# Side-chain replacements in a minibinder against a YokU family protein

The binder covers a surface formed by several β-strands, their adjoining loops and one helix of a YokU family protein from Bacillales. Aromatic and aliphatic side chains lie along the strands, with lysines nearby and glutamates on the helix.

Target sequence: MKCMWCDAEPIRESVKDCYWVAPDGKTAVQILEAPALDCPNCGQYVTESMSQRIEEALYLNDFFALGSKFRYEELINAPRINKFSNKG

Starting binder, 91 residues: GRLPRVTLRFEFFKNGTVTAEIRVDGRIKVSARADANDRRELRRLVRRIKRSGLISREGLENMADVLIAAARQDPSPEARFLLDLARLLLQ

Folding the sequences together gives this model.
């Protein structure tokens, strides 16, 4: 497996923090311990597939109760929002 | 009427690199990297984000707040990079 930034090998599995503005364009969060790869040249980075999983979860999952700082696993395990639910 | 899904992501690397990515409905629209030790590069990265017009002022301000809070919780050499980025986002 090659680094997506510099093509270096070998890459090892790791975790790292990342900072997101969520799909509402307003909410900002610090996500802790996101799955990452550790490049010997660039250091740790969150993969494309994990970035897509995070974006999807920030869109589909109800993370309001988690606040603005939470672990990746807390986000992924948060309940899905029903965006079309009638609350009345 | 559905509004497009727009996200901004920052990552900080141990070698001092910072990357930024803006996606619209999952498609990458901005992908940039900077050496956080080089103020000119960091300014250029922030300029690309702002020039795109894809992230609201409120989103940029909220991101700056998150970066500042993270820097206060973890007083490491990398905390300066978080603070520098936050200041540029607020300008």

The binder's first strand pairs with the target backbone at Tyr19 and Val21, and its second helix rests against the same stretch. All structures and binding effects described here are computed rather than measured, and may be mistaken. Each mutant is built on and compared with the template, the best design up to that point.

Mutant 1. In terms of predicted binding, changing leucine 8 to tyrosine and methionine 63 to threonine is a large step backward from the template. Position 8, in the first strand, keeps its backbone hydrogen bond and packing with target Val21. In the second helix, Met63 lies against target Tyr19, Trp20 and Val21, whereas the shorter threonine only grazes target Val21 and Ala28. Lost hydrophobic packing is a likely cause, although the two replacements are not separated.

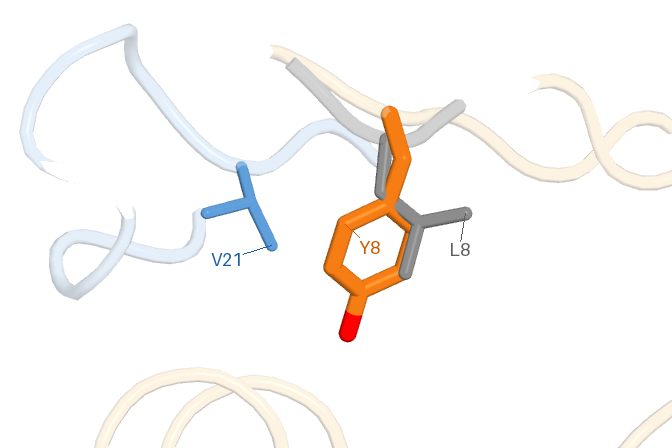
Leucine 8 to tyrosine beside target Val21, with the old side chain in gray, the new one in orange and the target in blue. The close-ups each come from a single predicted structure, whose polar contacts are dashed; some don't hold up in repeat predictions, and the text doesn't count them.

Mutant 2. In silico, changing arginine 2 to leucine should not appreciably alter affinity. This loop arginine hydrogen-bonds to target Tyr59, while leucine finds no lasting contact, which suggests that the bond is dispensable.

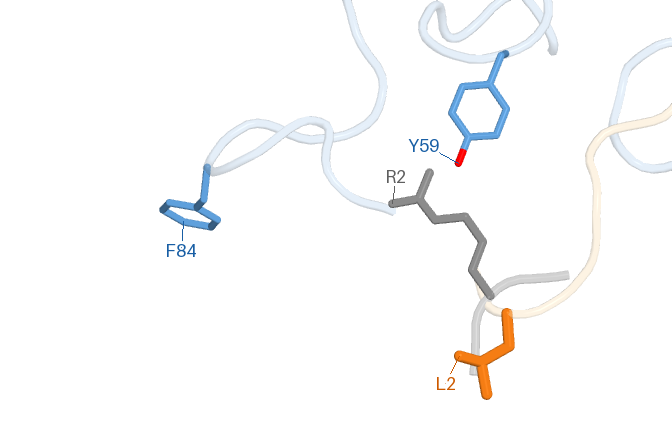
Arginine 2 to leucine, with target Tyr59 and Phe84.

Mutant 3. For arginine 23 to lysine, the model indicates essentially unaltered binding. The salt bridge from this second-strand position moves from target Glu48 to Glu55, and binder Arg9 gains a hydrogen bond to target Ser51. Either glutamate appears to be an adequate partner.

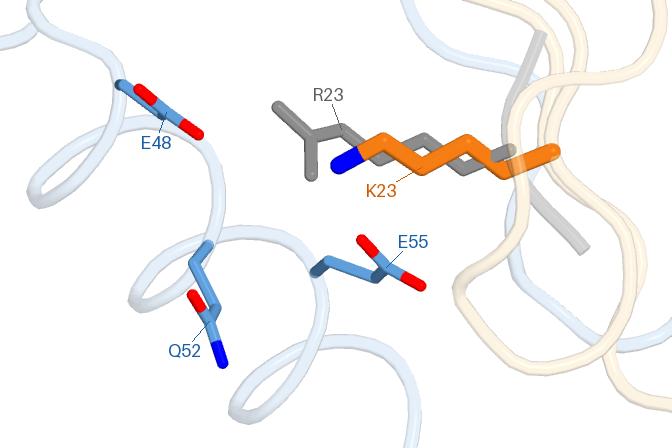
Arginine 23 to lysine, with target Glu48, Gln52 and Glu55.

Mutant 4. After the change of arginine 9 to glutamine, the binder is expected to gain affinity over the template. Glutamine preserves this first-strand position's packing against target Trp20 and adds a hydrogen bond to target Ser51. Binder Thr7 also reaches target Ala22, and the backbone of binder Gly26 bonds to target Glu55. A shorter, neutral side chain may suit this site, since a Ser51 bond from arginine accompanies no gain in mutant 3. This mutant becomes the template.

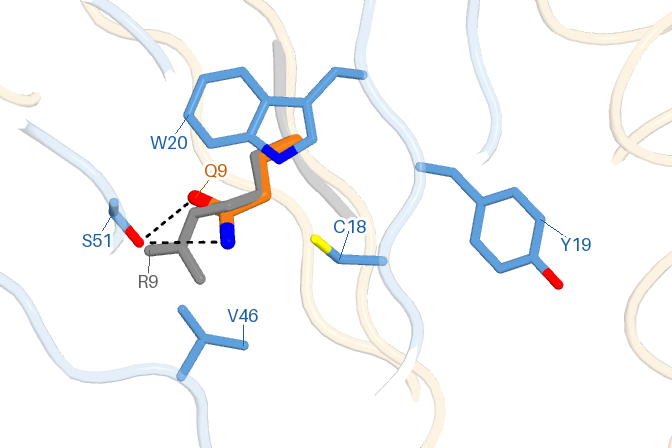
Arginine 9 to glutamine, with target Tyr19, Trp20, Val46 and Ser51.

Mutant 5. For modelled binding, changing valine 66 to phenylalanine is a major setback. Valine, in the second helix, sits against target Tyr19, Ala28, Val29 and Gln30, and the ring trades Ala28 for target Ser68. Among several shifts elsewhere, binder Leu82 leaves target Tyr19 and binder Arg5 leaves target Pro23. The ring is probably too bulky to fit without disturbing the interface.

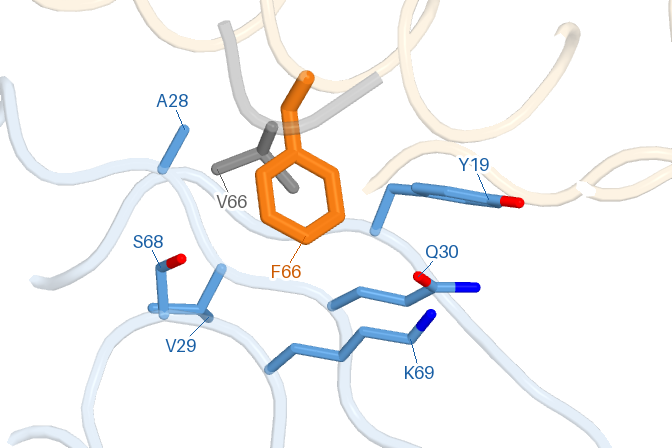
Valine 66 to phenylalanine, with target Tyr19, Ala28, Val29, Gln30 and Ser68.

Mutant 6. By computation, changing asparagine 62 to glutamine should leave affinity about the same. The longer amide, on the second helix, loses a hydrogen bond to the backbone of target Lys26 and only brushes that residue and target Ala28. A new backbone bond between binder Gly59 and target Gly25 may compensate.

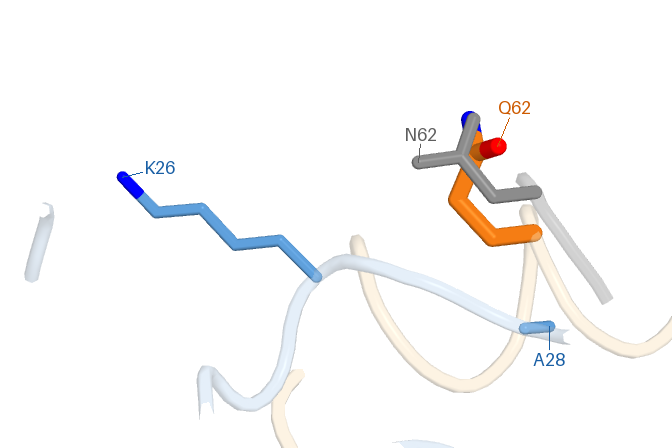
Asparagine 62 to glutamine, with target Lys26 and Ala28.

Mutant 7. The prediction for glutamate 58 to lysine is little change in binding. Glutamate, also on the second helix, leans against target Lys26, which the new lysine scarcely reaches. Tolerance of the charge reversal suggests that this pairing contributes little.

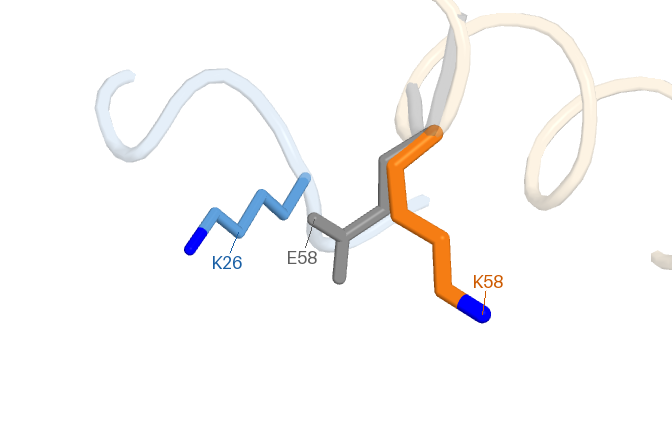
Glutamate 58 to lysine, with target Lys26.

Mutant 8. With phenylalanine 12 changed to tryptophan and phenylalanine 13 to leucine, the binder is predicted to lose affinity relative to the template. Both first-strand positions keep their target partners, Lys16 and Tyr19 for position 12 and Tyr45 for position 13. Binder Val66 loses contact with target Tyr19, but that also happens without penalty in mutant 7, so the contacts do not explain the loss.

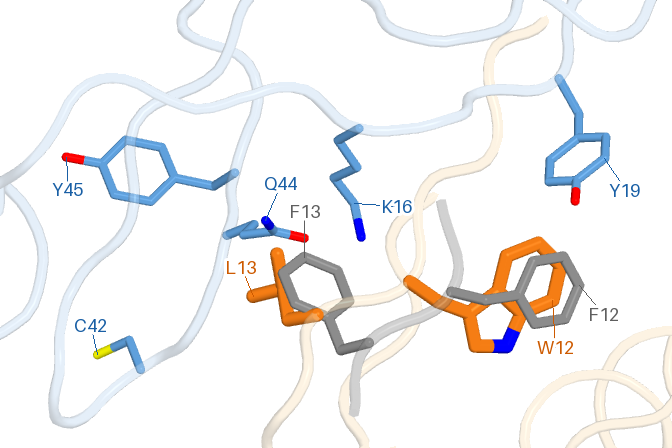
Phenylalanine 12 to tryptophan and phenylalanine 13 to leucine, with target Lys16, Tyr19 and Tyr45.

Mutant 9. In terms of computed binding, changing leucine 8 to valine is neither a gain nor a loss. Valine retains both the backbone hydrogen bond and the packing with target Val21, as befits a hydrophobic residue well suited to strands.

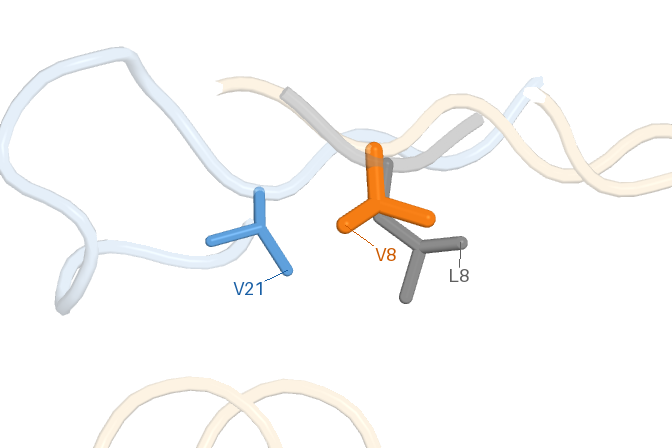
Leucine 8 to valine, with target Val21.

Mutant 10. In silico, changing glutamate 58 to arginine should have little effect on affinity. Packing against target Lys26 dwindles to a marginal contact, again implying that the charge here matters little.

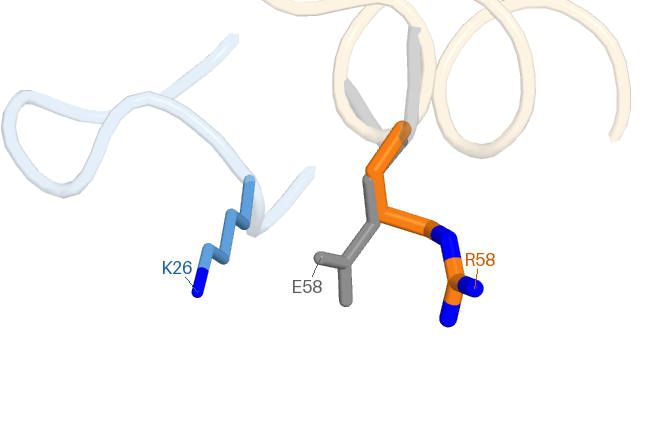
Glutamate 58 to arginine, with target Lys26.

Mutant 11. For phenylalanine 10 to isoleucine together with leucine 82 to lysine, the model indicates improved binding. Position 10, in the first strand, keeps its backbone bond with target Tyr19. From the third helix, binder Lys82 packs against that tyrosine as leucine does and adds a hydrogen bond to it, while binder Thr7 loses target Ala22. Lysine's aliphatic stem and polar tip plausibly complement tyrosine, but neither replacement can be credited alone. Both enter the template.

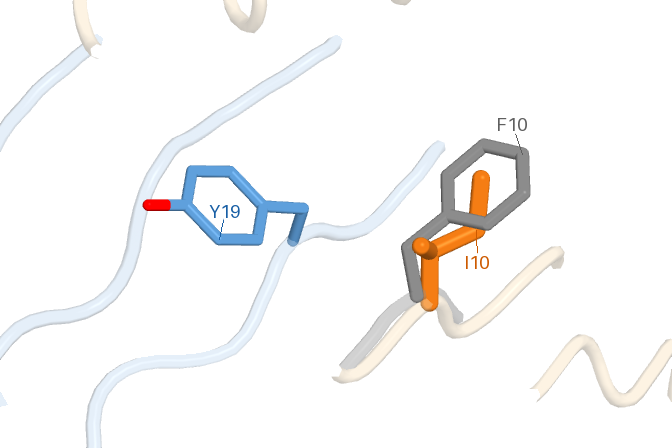
Phenylalanine 10 to isoleucine, with target Tyr19.

Mutant 12. After the change of glutamine 73 to glutamate, the binder is expected to match the template in affinity. A hydrogen bond from the second helix to target Lys69 becomes a salt bridge, whose added attraction may be offset by the cost of desolvating the charge.

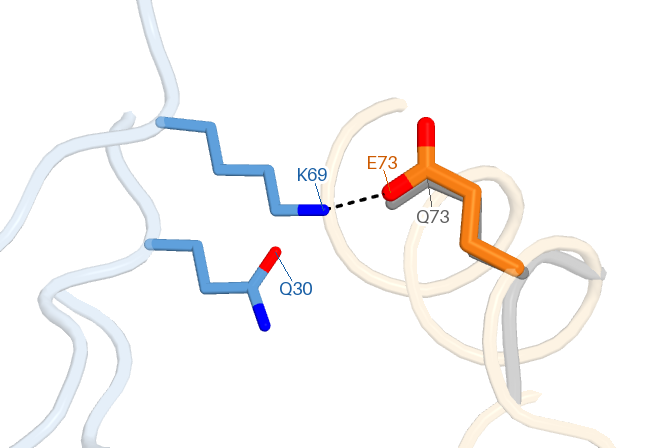
Glutamine 73 to glutamate, with target Gln30 and Lys69.

Mutant 13. For predicted binding, changing glutamate 58 to leucine is neither an advance nor a setback. Leucine maintains the packing against target Lys26 without a charge, and binder Glu11 loses its bond to the backbone of target Val46 at no evident cost.

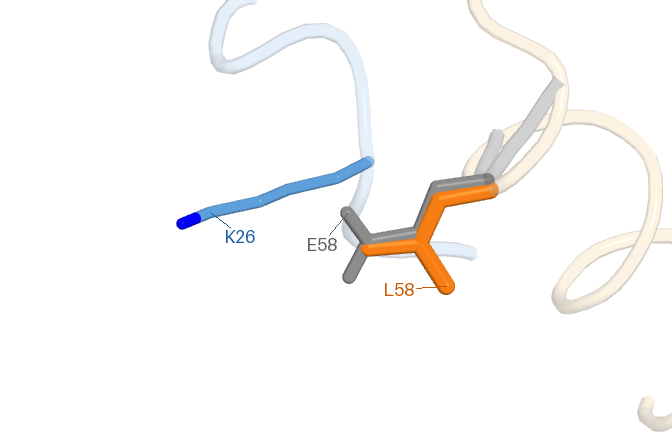
Glutamate 58 to leucine, with target Lys26.

Mutant 14. By computation, changing glutamate 21 to threonine and leucine 88 to alanine should not shift affinity noticeably. Threonine removes a second-strand negative charge near target Glu48 but makes no persistent contact, and position 88, in the third helix, makes none before or after. The backbone of binder Gly26 gains a bond to target Gln52. Any repulsion relieved appears minor.

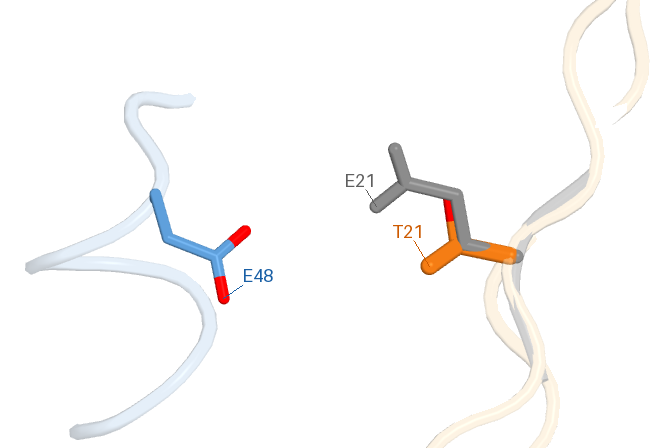
Glutamate 21 to threonine, with target Glu48.

Mutant 15. Modelling asparagine 62 to alanine gives essentially unchanged binding. The hydrogen bond to the backbone of target Lys26 disappears, perhaps balanced by alanine's packing against target Ala28 and a backbone bond between binder Gly59 and target Gly25.

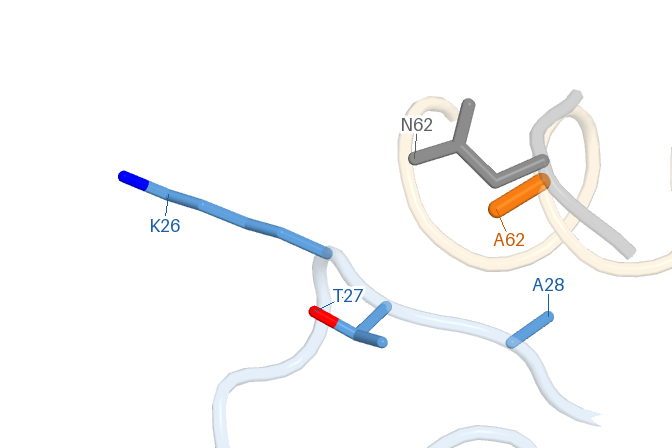
Asparagine 62 to alanine, with target Lys26, Thr27 and Ala28.

Mutant 16. With serine 31 changed to arginine, the binder is predicted to remain level with the template in affinity. Serine, in the third strand, has no stable target contact, and arginine only skims target Trp5 and Glu48, probably too lightly to matter.

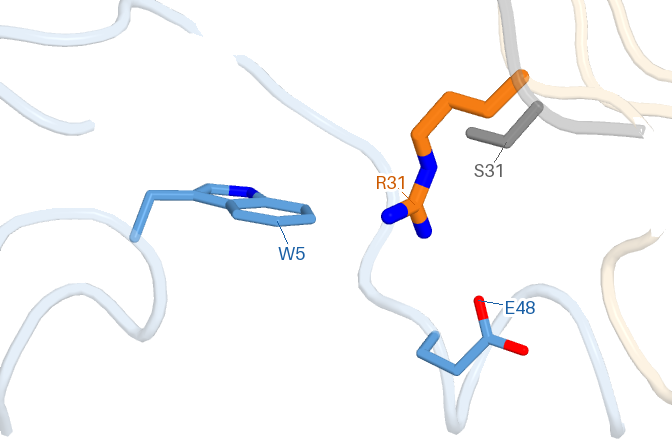
Serine 31 to arginine, with target Trp5 and Glu48.

The best design overall is mutant 11, which carries arginine 9 to glutamine, phenylalanine 10 to isoleucine and leucine 82 to lysine. It is predicted to bind far better than the starting design, and its interface is modelled with confidence.

Final binder: GRLPRVTLQIEFFKNGTVTAEIRVDGRIKVSARADANDRRELRRLVRRIKRSGLISREGLENMADVLIAAARQDPSPEARFKLDLARLLLQ

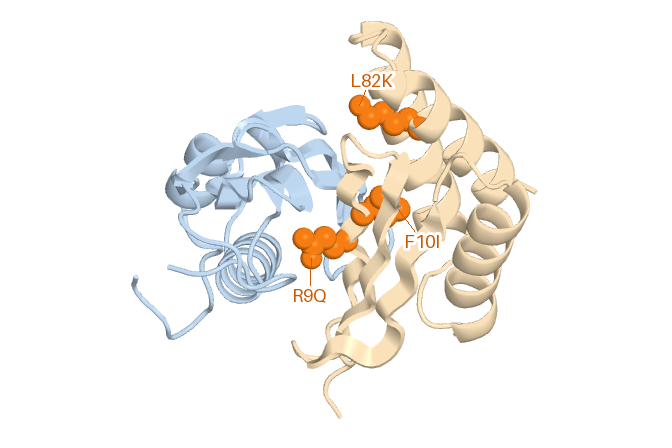
The final complex, with the target in pale blue, the binder in pale orange and the side chains that differ from the start as orange spheres.

The predictions favor a binder that pairs its first strand with target Tyr19 and Val21 and covers the adjacent hydrophobic surface with a helix. Along the binder strand, they support leucine or valine at position 8, a neutral hydrogen-bonding glutamine at 9 and the phenylalanines at 12 and 13. On the helix, they support a long, flexible methionine at 63 and a compact valine at 66. Binder Ile10 and Lys82, both engaging target Tyr19, are favored as a pair.

Binder positions 2, 21, 23, 31, 58, 62, 73 and 88 tolerate the replacements tried, without predicted benefit. The models argue against a bulky ring at 66, against tyrosine at 8 combined with threonine at 63, and against tryptophan at 12 combined with leucine at 13.